Exploring a minibinder against a Bacillus group-specific protein

The surface this binder covers, on a group-specific protein from Bacillus, combines a leucine-rich helical stretch with neighbouring strands and loops. Acidic side chains lie among its hydrophobic ones. The structures and binding outcomes described here all come from a predictive model, and none is a measurement.

Target sequence: MFDPTAYENMKVVIEGAFYDRDLEGEIAVTGRQDIMNLADLSRKFSIEMELKEHMQIRTLKGGMTIEASLENLGSELLQPILNESQAGCSVRIFISFPYQLKQQEIGGLMALLSDIWGEERLIEITSSKVTESRSEAHEFLTNASISFGRLVAEDQLDDLLDMIDYLIRSLEKIHSFLAVSL

Starting binder, 72 residues: SRERRLQEFAEEVFEEVEEFFRELGEEHASNNPLTEEEFQEYLPELPEQAPEEFREFMRELRRDEGGDGHDN

Predicted starting complex, target first:
């Protein structure tokens, strides 16, 4: 019996918030990962969803990932003895879709996300193409990752909830962007 | 079930790590403050202990399922 860590609190809050939106019918939760890595004593929680109104039109997924390393945990539990800024969790927003974008369209996506999330956020877009030896078809994946340049502490839980609204807005704008570009 | 027992084991490992840091913090709260160098020395050591704990857990799990009743 011990007090919950920031990771445990964030996981519960974010999982609850996504499922509340699912119950209200705005989103559909499509995946969840809760990983305990015994090799480095880290934890990772990831939850993924789609907007219900667009699911039958295009595949477009978004979600949130929360990570805590052993150093993050130790720094949290040893405050205030150690004056380190390693306490808290790493948070990422992710967005993915199975369509290839041309280089100019990637620039447009970057500008769109920067406008929603702010110019200070690190936005990374990756594109991959899967070619199989037994198939002439190719599969594509475009992934955007948004990170905040610092750890998120337990007292910033309201910021995490606000990120869900920004995520939903991002998916709506990307849906419209894809409708014009594809 | 075996999956449930394995998940419980992993949770117990993290609980033990949390307890370790909380006790360490209590020991250093008023005397002999923990240094950053000492903290950094613990970080690589803790993960090295987990594989041995897992092997011991698997031995105990097999004993309990086999019903030999040996206690440690």
């Amino acid at each position: 019996m011990f007090d919950p860590t920031a990771y445990e609190n964030m996981k519960v809050v974010i999982e609850g918030a996504f499922y509340d939106r699912d119950l209200e019918g705005e989103i559909a939760v499509t995946g969840r990962q809760d990983i305990m890595n015994l090799a480095d004593l880290s934890r990772k929680f990831s939850i993924e969803m789609e907007l219900k109104e667009h699911m039958q039109i295009r595949t477009l997924k978004g979600g949130m990932t929360i990570e805590a390393s052993l150093e993050n945990l130790g720094s949290e539990l040893l405050q205030p003895i150690l004056n380190e800024s390693q306490a808290g969790c790493s948070v990422r927003i992710f967005i993915s879709f199975p369509y290839q974008l041309k280089q100019q369209e990637i620039g447009g996506l970057m500008a769109l996300l920067s406008d929603i999330w702010g110019e200070e956020r690190l936005i990374e877009i990756t594109s991959s193409k899967v070619t199989e030896s037994r198939s002439e078809a190719h599969e594509f994946l475009t992934n955007a990752s948004i990170s905040f340049g610092r750890l998120v502490a337990e007292d910033q839980l309201d910021d995490l909830l606000d990120m869900i609204d920004y995520l939903i807005r991002s998916l709506e704008k990307i849906h419209s962007f894809l409708a014009v570009s594809l | 079930s075996r999956e449930r027992r394995l998940q419980e084991f992993a949770e117990e490992v993290f609980e033990e790590v949390e307890e370790f840091f909380r006790e360490l913090g209590e020991e250093h709260a008023s005397n002999n403050p923990l240094t950053e160098e000492e903290f950094q020395e613990y970080l690589p050591e803790l993960p090295e202990q987990a594989p041995e704990e897992f092997r011991e857990f698997m031995r105990e799990l097999r004993r309990d399922e086999g019903g030999d009743g040996h206690d440690n």

The binder lays two helices and their connecting loop across this surface. Each round makes a few replacements in the running best and compares the variant with it. Replacements are always in the binder, and they are dropped unless stated otherwise.

1. What happens with P47V and F54E? Both sit in binder helix 2, where P47 rests against target D40, L41 and L70, and F54 has no lasting target contact. The pair brings a predicted gain and is carried forward. V47 keeps only the contact with target D40, and E54 grazes target L38. The contacts do not explain the gain, though removing a helical proline or an unengaged hydrophobic ring may help the binder's own fold.

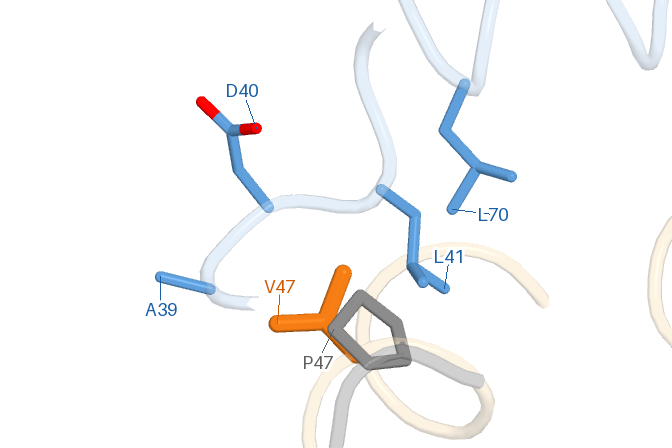
P47V beside target A39, D40, L41 and L70, with the old side chain gray, the new one orange and target residues blue. Throughout, dashed lines are the polar contacts of just the one model drawn; only those that persist from model to model count as bonds in the text.

2. How does the binder respond to F20Y and S30Q? Neither F20, in helix 1, nor S30, in the loop, keeps in touch with the target. Computed binding goes down. The new residues make no regular contact either, so the interface offers no explanation, and the cost may lie within the binder.

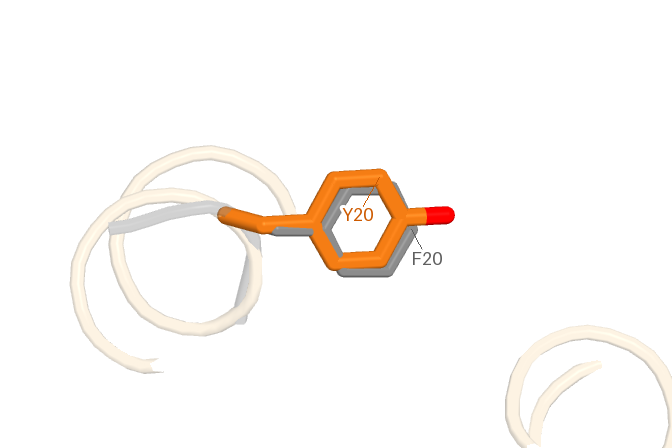
F20Y, with no target residue near enough to be drawn.

3. What do F39I and V47D do in helix 2? Binder F39 lies across target E71, G74, L78 and L82, while V47 meets target D40. The predicted loss is large, and the model cannot place the binder with confidence. Isoleucine may cover the patch less well than a flat ring, and D47 would bring a negative charge up to the target's aspartate. Either could be responsible.

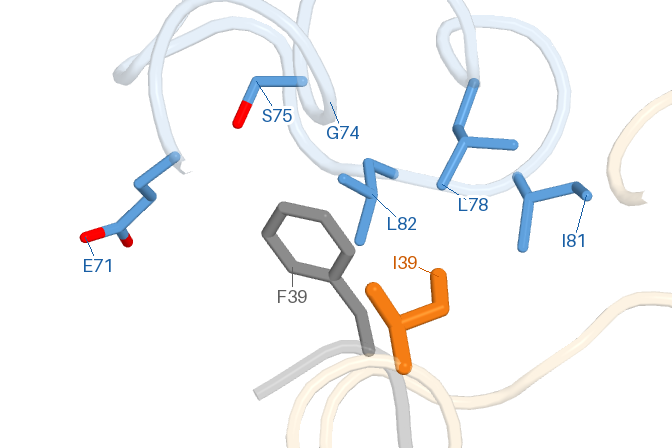
F39I with target E71, G74, L78 and L82.

4. What comes of L34M and E36Y? Loop residue L34 touches target L78 and L82, and E36, in helix 2, sits near the like charge of target E71. The pair is predicted to be neutral. M34 retains only target L82, while Y36 leans on target E71 and L82 and hydrogen-bonds to E71. Binder Q40 loses its own bond to that glutamate, so the gains and losses plausibly cancel.

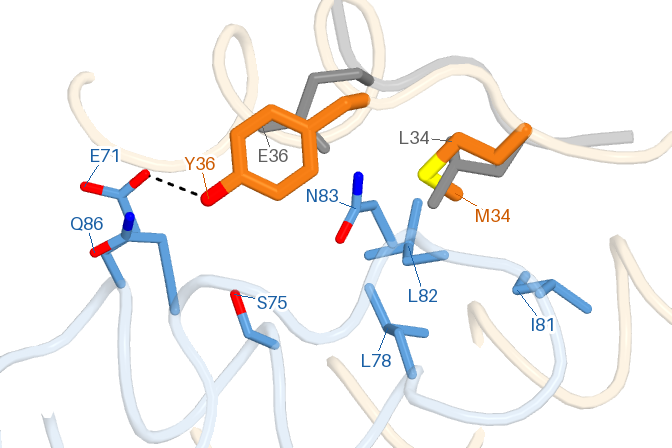
E36Y and L34M near target E71, L78 and L82.

5. How do V13F, R22I and F39G fare together? In helix 1, V13 touches target L38, while R22 meets target F2 and hydrogen-bonds to the backbone of target D3. F39 covers the patch around target G74. The variant scores far below the running best in predicted binding, with no reliable placement. Glycine removes the ring and can loosen a helix, but the missing arginine bond or extra bulk at position 13 could also contribute.

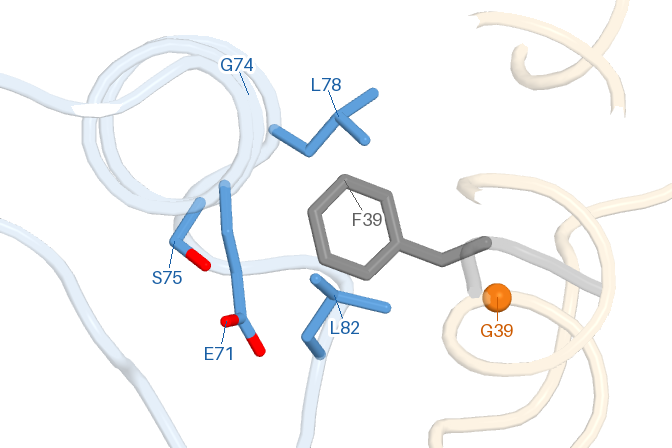
F39G laid onto the earlier design's pose, with target E71, G74, L78 and L82.

6. What is the effect of F21E and L46I? Binder F21, in helix 1, nestles among target L70, G74, L77 and L78, and L46, in helix 2, also reaches target L70. By the model, this variant is far less likely to bind, and its position is uncertain. Burying a carboxylate among leucines is the likelier cause, although L46I is not tested separately.

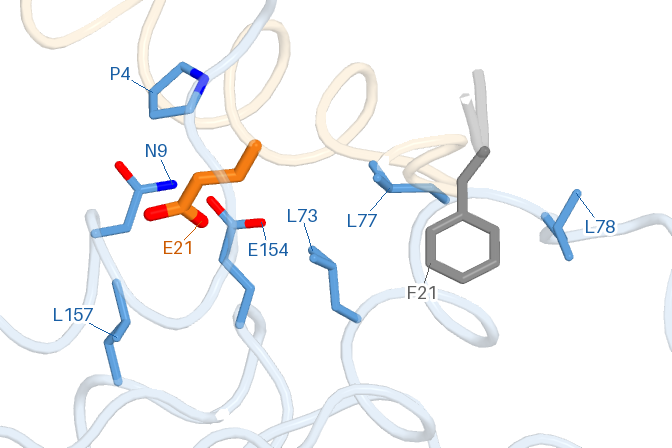
F21E superimposed on the earlier design's pose, with target L73, L77 and L78 among the residues drawn.

7. Where do Q40L and L46V lead? Binder Q40, in helix 2, donates a hydrogen bond to target E71, and L46 rests on target L70. The result is a predicted loss. Both new residues touch the same partners, but leucine cannot make the hydrogen bond. Binder F14 also loses target S42, and binder F21 loses target L78, suggesting that the fit loosens beyond the edited sites.

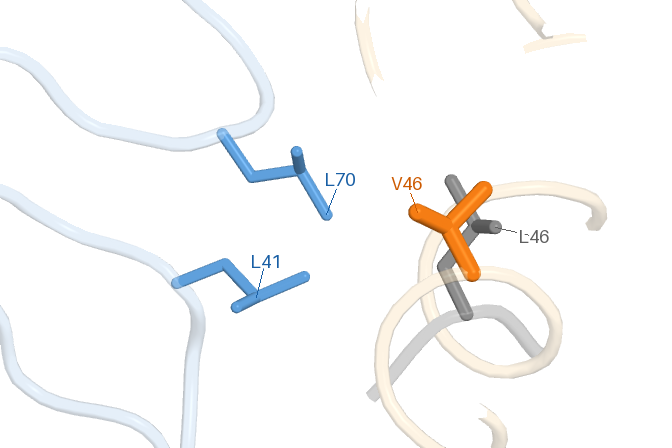
L46V next to target L41 and L70.

8. What follows from E18T and F39H? Binder E18, in helix 1, lies against target L73 and L77, and F39 spans target E71, G74, L78 and L82. Computed binding goes down sharply, and no dependable arrangement emerges. Histidine keeps a ring but is smaller and more polar, probably a poor match for the leucines. The shorter threonine may also give up useful packing.

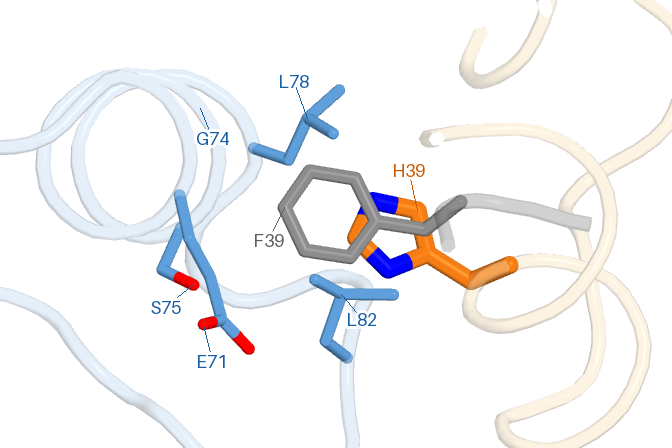
F39H overlaid on the earlier design's pose, with target E71, G74, L78 and L82.

9. What does the model make of F14L, L34A and L43N? Binder F14, in helix 1, contacts target M36, L38, L41, S42 and R43. L34 touches target L78 and L82, and L43, in helix 2, meets target L70 and E71. The combination is predicted to be strongly deleterious, leaving the binder without a convincing placement. Each replacement removes hydrophobic surface from a different part of the interface, so the damage may be cumulative.

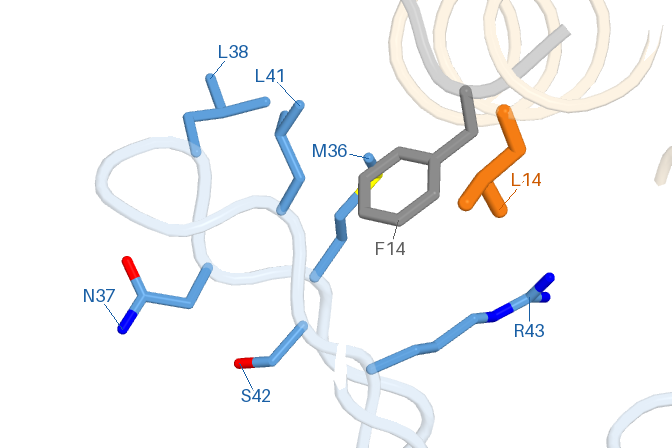
F14L with target M36, L38, L41, S42 and R43.

10. How do E15R, N32P and P51N play out? These positions lie in helix 1, the loop and helix 2, respectively, and none holds a steady contact with the target. Computed binding goes up, and all three are carried forward into the new running best. R15 and P32 stay clear of the target, N51 brushes target L38 and A39, and binder V47 now reaches target L41. A stiffer loop and a helix freed of a proline might seat the binder better, but no replacement can be credited alone.

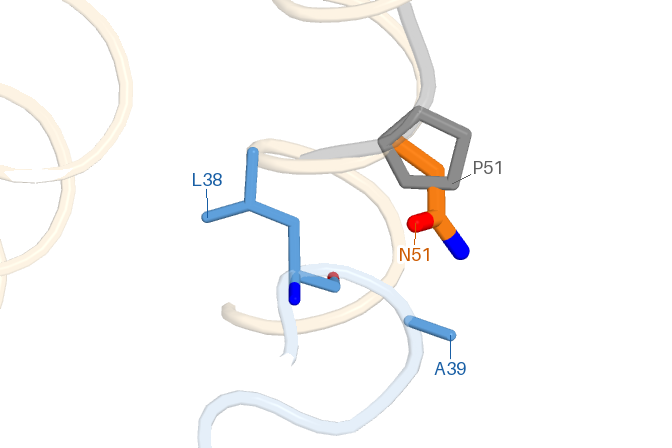
P51N near target L38 and A39.

11. What results from E18Y, A29M and L43Y? Binder E18 touches target L73 and L77, close to the like charge of target E8. A29, in helix 1, just reaches target I81, and L43 meets target L70 and E71. The variant shows a large predicted loss. Y18 contacts target F2, T5 and L77 and bonds to the backbone of target D3, while M29 rests on target I81 and Y43 keeps the old partners. However, binder R22 loses its bond to target D3, and binder F39 loses target E71. The larger side chains may displace better interactions than they create.

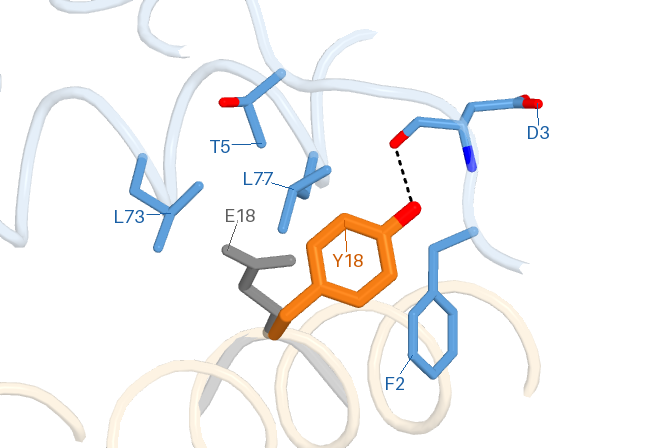
E18Y with target F2, D3, T5, L73 and L77.

12. What happens under F21Y, L24G and L34F? All three original residues touch target L78. Binder F21 also meets target L70, G74 and L77, and L34 meets target L82. Computed binding falls steeply, and the model settles on no trustworthy pose. A hydroxyl among leucines, a glycine in helix 1 and a bulkier loop residue could each disturb this hydrophobic cluster.

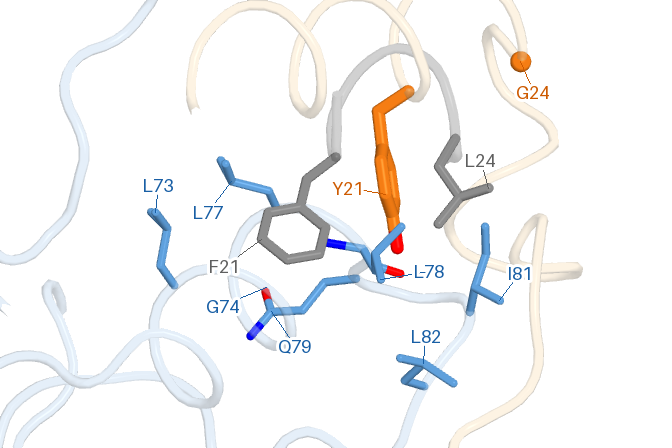
F21Y and L24G laid onto the earlier design's pose, with target G74, L77, L78 and L82.

13. How does the interface take F14Y, F39L and E54T? Binder F14 sits in the patch around target M36 and L41, F39 covers target E71, G74, L78 and L82, and E54 now rests on target L38. The model rates the variant far less likely to bind. Y14 keeps the old contacts and adds hydrogen bonds to the backbone of target N37 and S42, and binder F21 gains target L73. Yet L39 only skims target S75, L78 and L82, T54 only skims target L38, and binder L34 loses target L82. The weaker packing probably outweighs the new bonds.

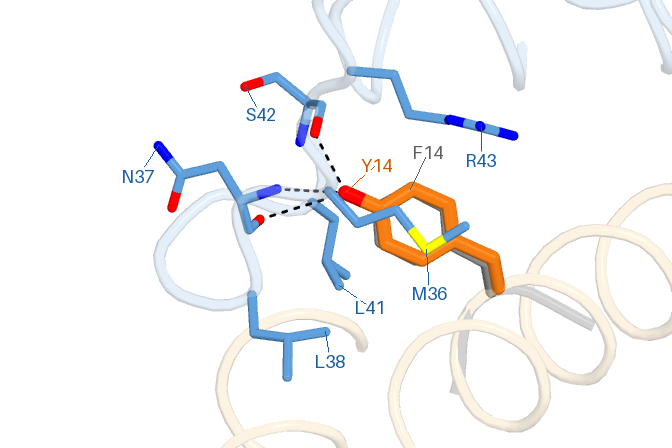
F14Y with target M36, N37, L38, L41, S42 and R43.

14. What difference do E38D and E52R make? Both glutamates belong to binder helix 2, and neither regularly touches the target. Predicted binding is essentially unchanged. The new residues also stay off the target, which probably explains the tolerance. Binder E18 is no longer close to target E8, with no evident benefit.

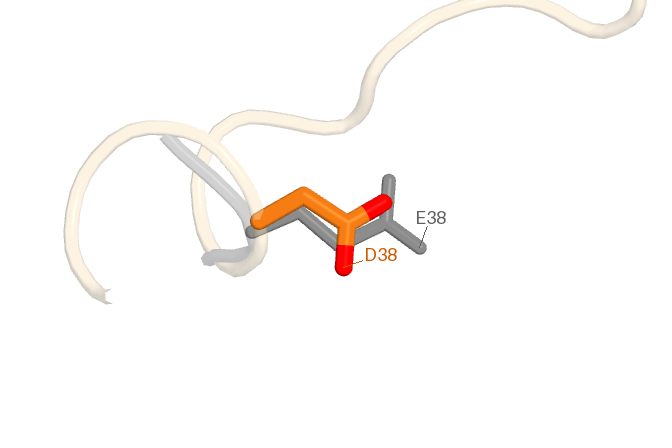
E38D, with no target residue within drawing range.

15. What about F21Y with L24N and E36F? Binder F21 lies among target L70, G74, L77 and L78, L24 touches target L78, and E36 is near target E71. This set is predicted to be highly deleterious, and the binder's placement becomes unreliable. E36F removes a possible repulsion, but the other replacements bring polar groups to the leucine patch, where shedding water is likely to be costly. As in round 12, F21Y comes with a change at position 24, so their effects cannot be separated.

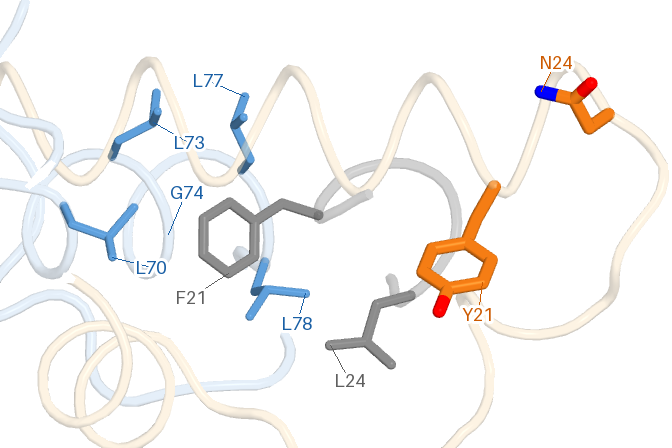
F21Y and L24N overlaid on the earlier design's pose, with target L70, G74, L77 and L78.

16. How do R22E, A29Y and L46F turn out? Binder R22 bonds to the backbone of target D3, A29 grazes target I81, and L46 rests on target L70. Computed binding goes down a long way. E22 only brushes target F2, Y29 finds no steady partner, and F46 stays on target L70. Glutamate cannot donate arginine's hydrogen bond and may be repelled by the nearby aspartate, though the added rings could share the blame.

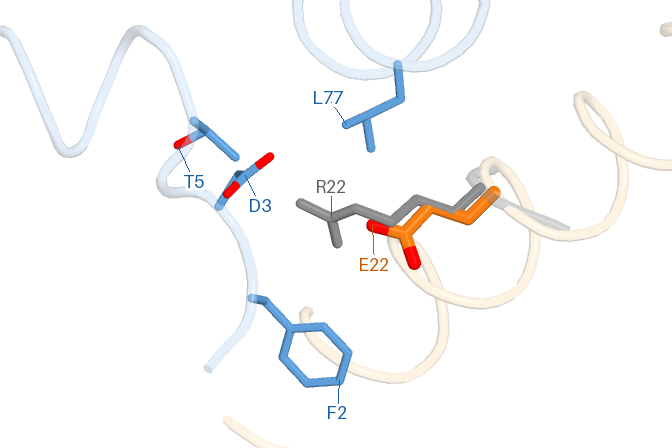
R22E with target F2, D3, T5 and L77.

17. What is the outcome of H28N, L34I and F39I? Binder H28, in helix 1, rests on target I81. L34 and F39 share target L78 and L82, with F39 extending to target E71 and G74. In predicted binding, the variant scores far below the running best. N28 hardly reaches target I81, I34 trades target L82 for I81, and I39 keeps only target L78 and L82. Reduced coverage of the target helix is a plausible cause, consistent with the other variants at position 39.

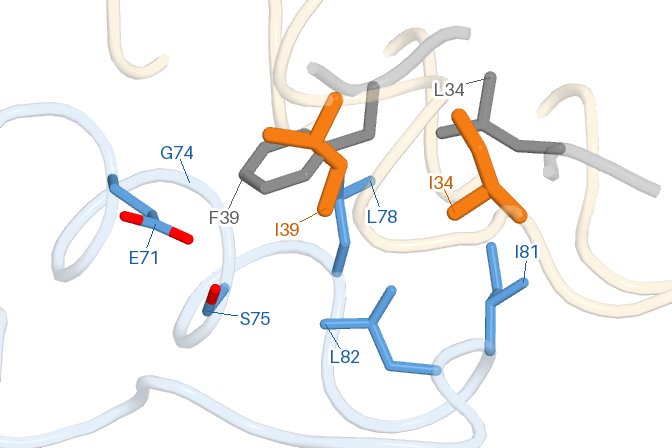
F39I and L34I with target E71, G74, L78, I81 and L82.

The best design overall comes from round 10 and carries E15R, N32P, P47V, P51N and F54E. Its predicted binding is far above that of the start, and its interface is modelled with confidence.

Final binder: SRERRLQEFAEEVFREVEEFFRELGEEHASNPPLTEEEFQEYLPELVEQANEEEREFMRELRRDEGGDGHDN

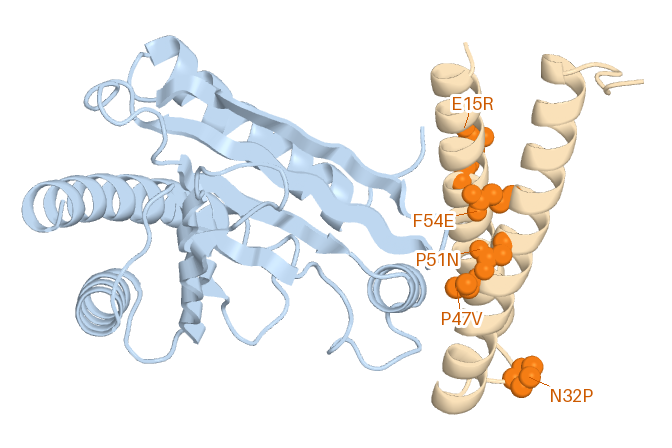
The whole final complex, with the target pale blue, the binder pale orange and side chains that differ from the start as orange spheres.

What does this target want from a binder? The predictions favor phenylalanines at binder positions 14, 21 and 39. F14 covers the patch around target M36, L38 and L41, while F21 and F39 lie over target G74, where the lack of a side chain leaves room for flat rings between leucines. Every variant altering one of these three has a large predicted loss, although each carries other replacements too.

Around the rings, the predictions favor keeping binder leucines 24, 34, 43 and 46 against target L70, L78 and L82, with methionine tolerated at 34 alongside Y36. At the edges, they favor hydrogen-bond donors: binder R22 for the backbone of target D3, and binder Q40 for target E71.

The predicted gains come from sets of replacements at or beyond the rim, each removing a proline from helix 2. The model disfavors variants that shrink the central side chains, put polar groups into the leucine patch, place acids beside target D3 or D40, or add bulk at the expense of existing contacts.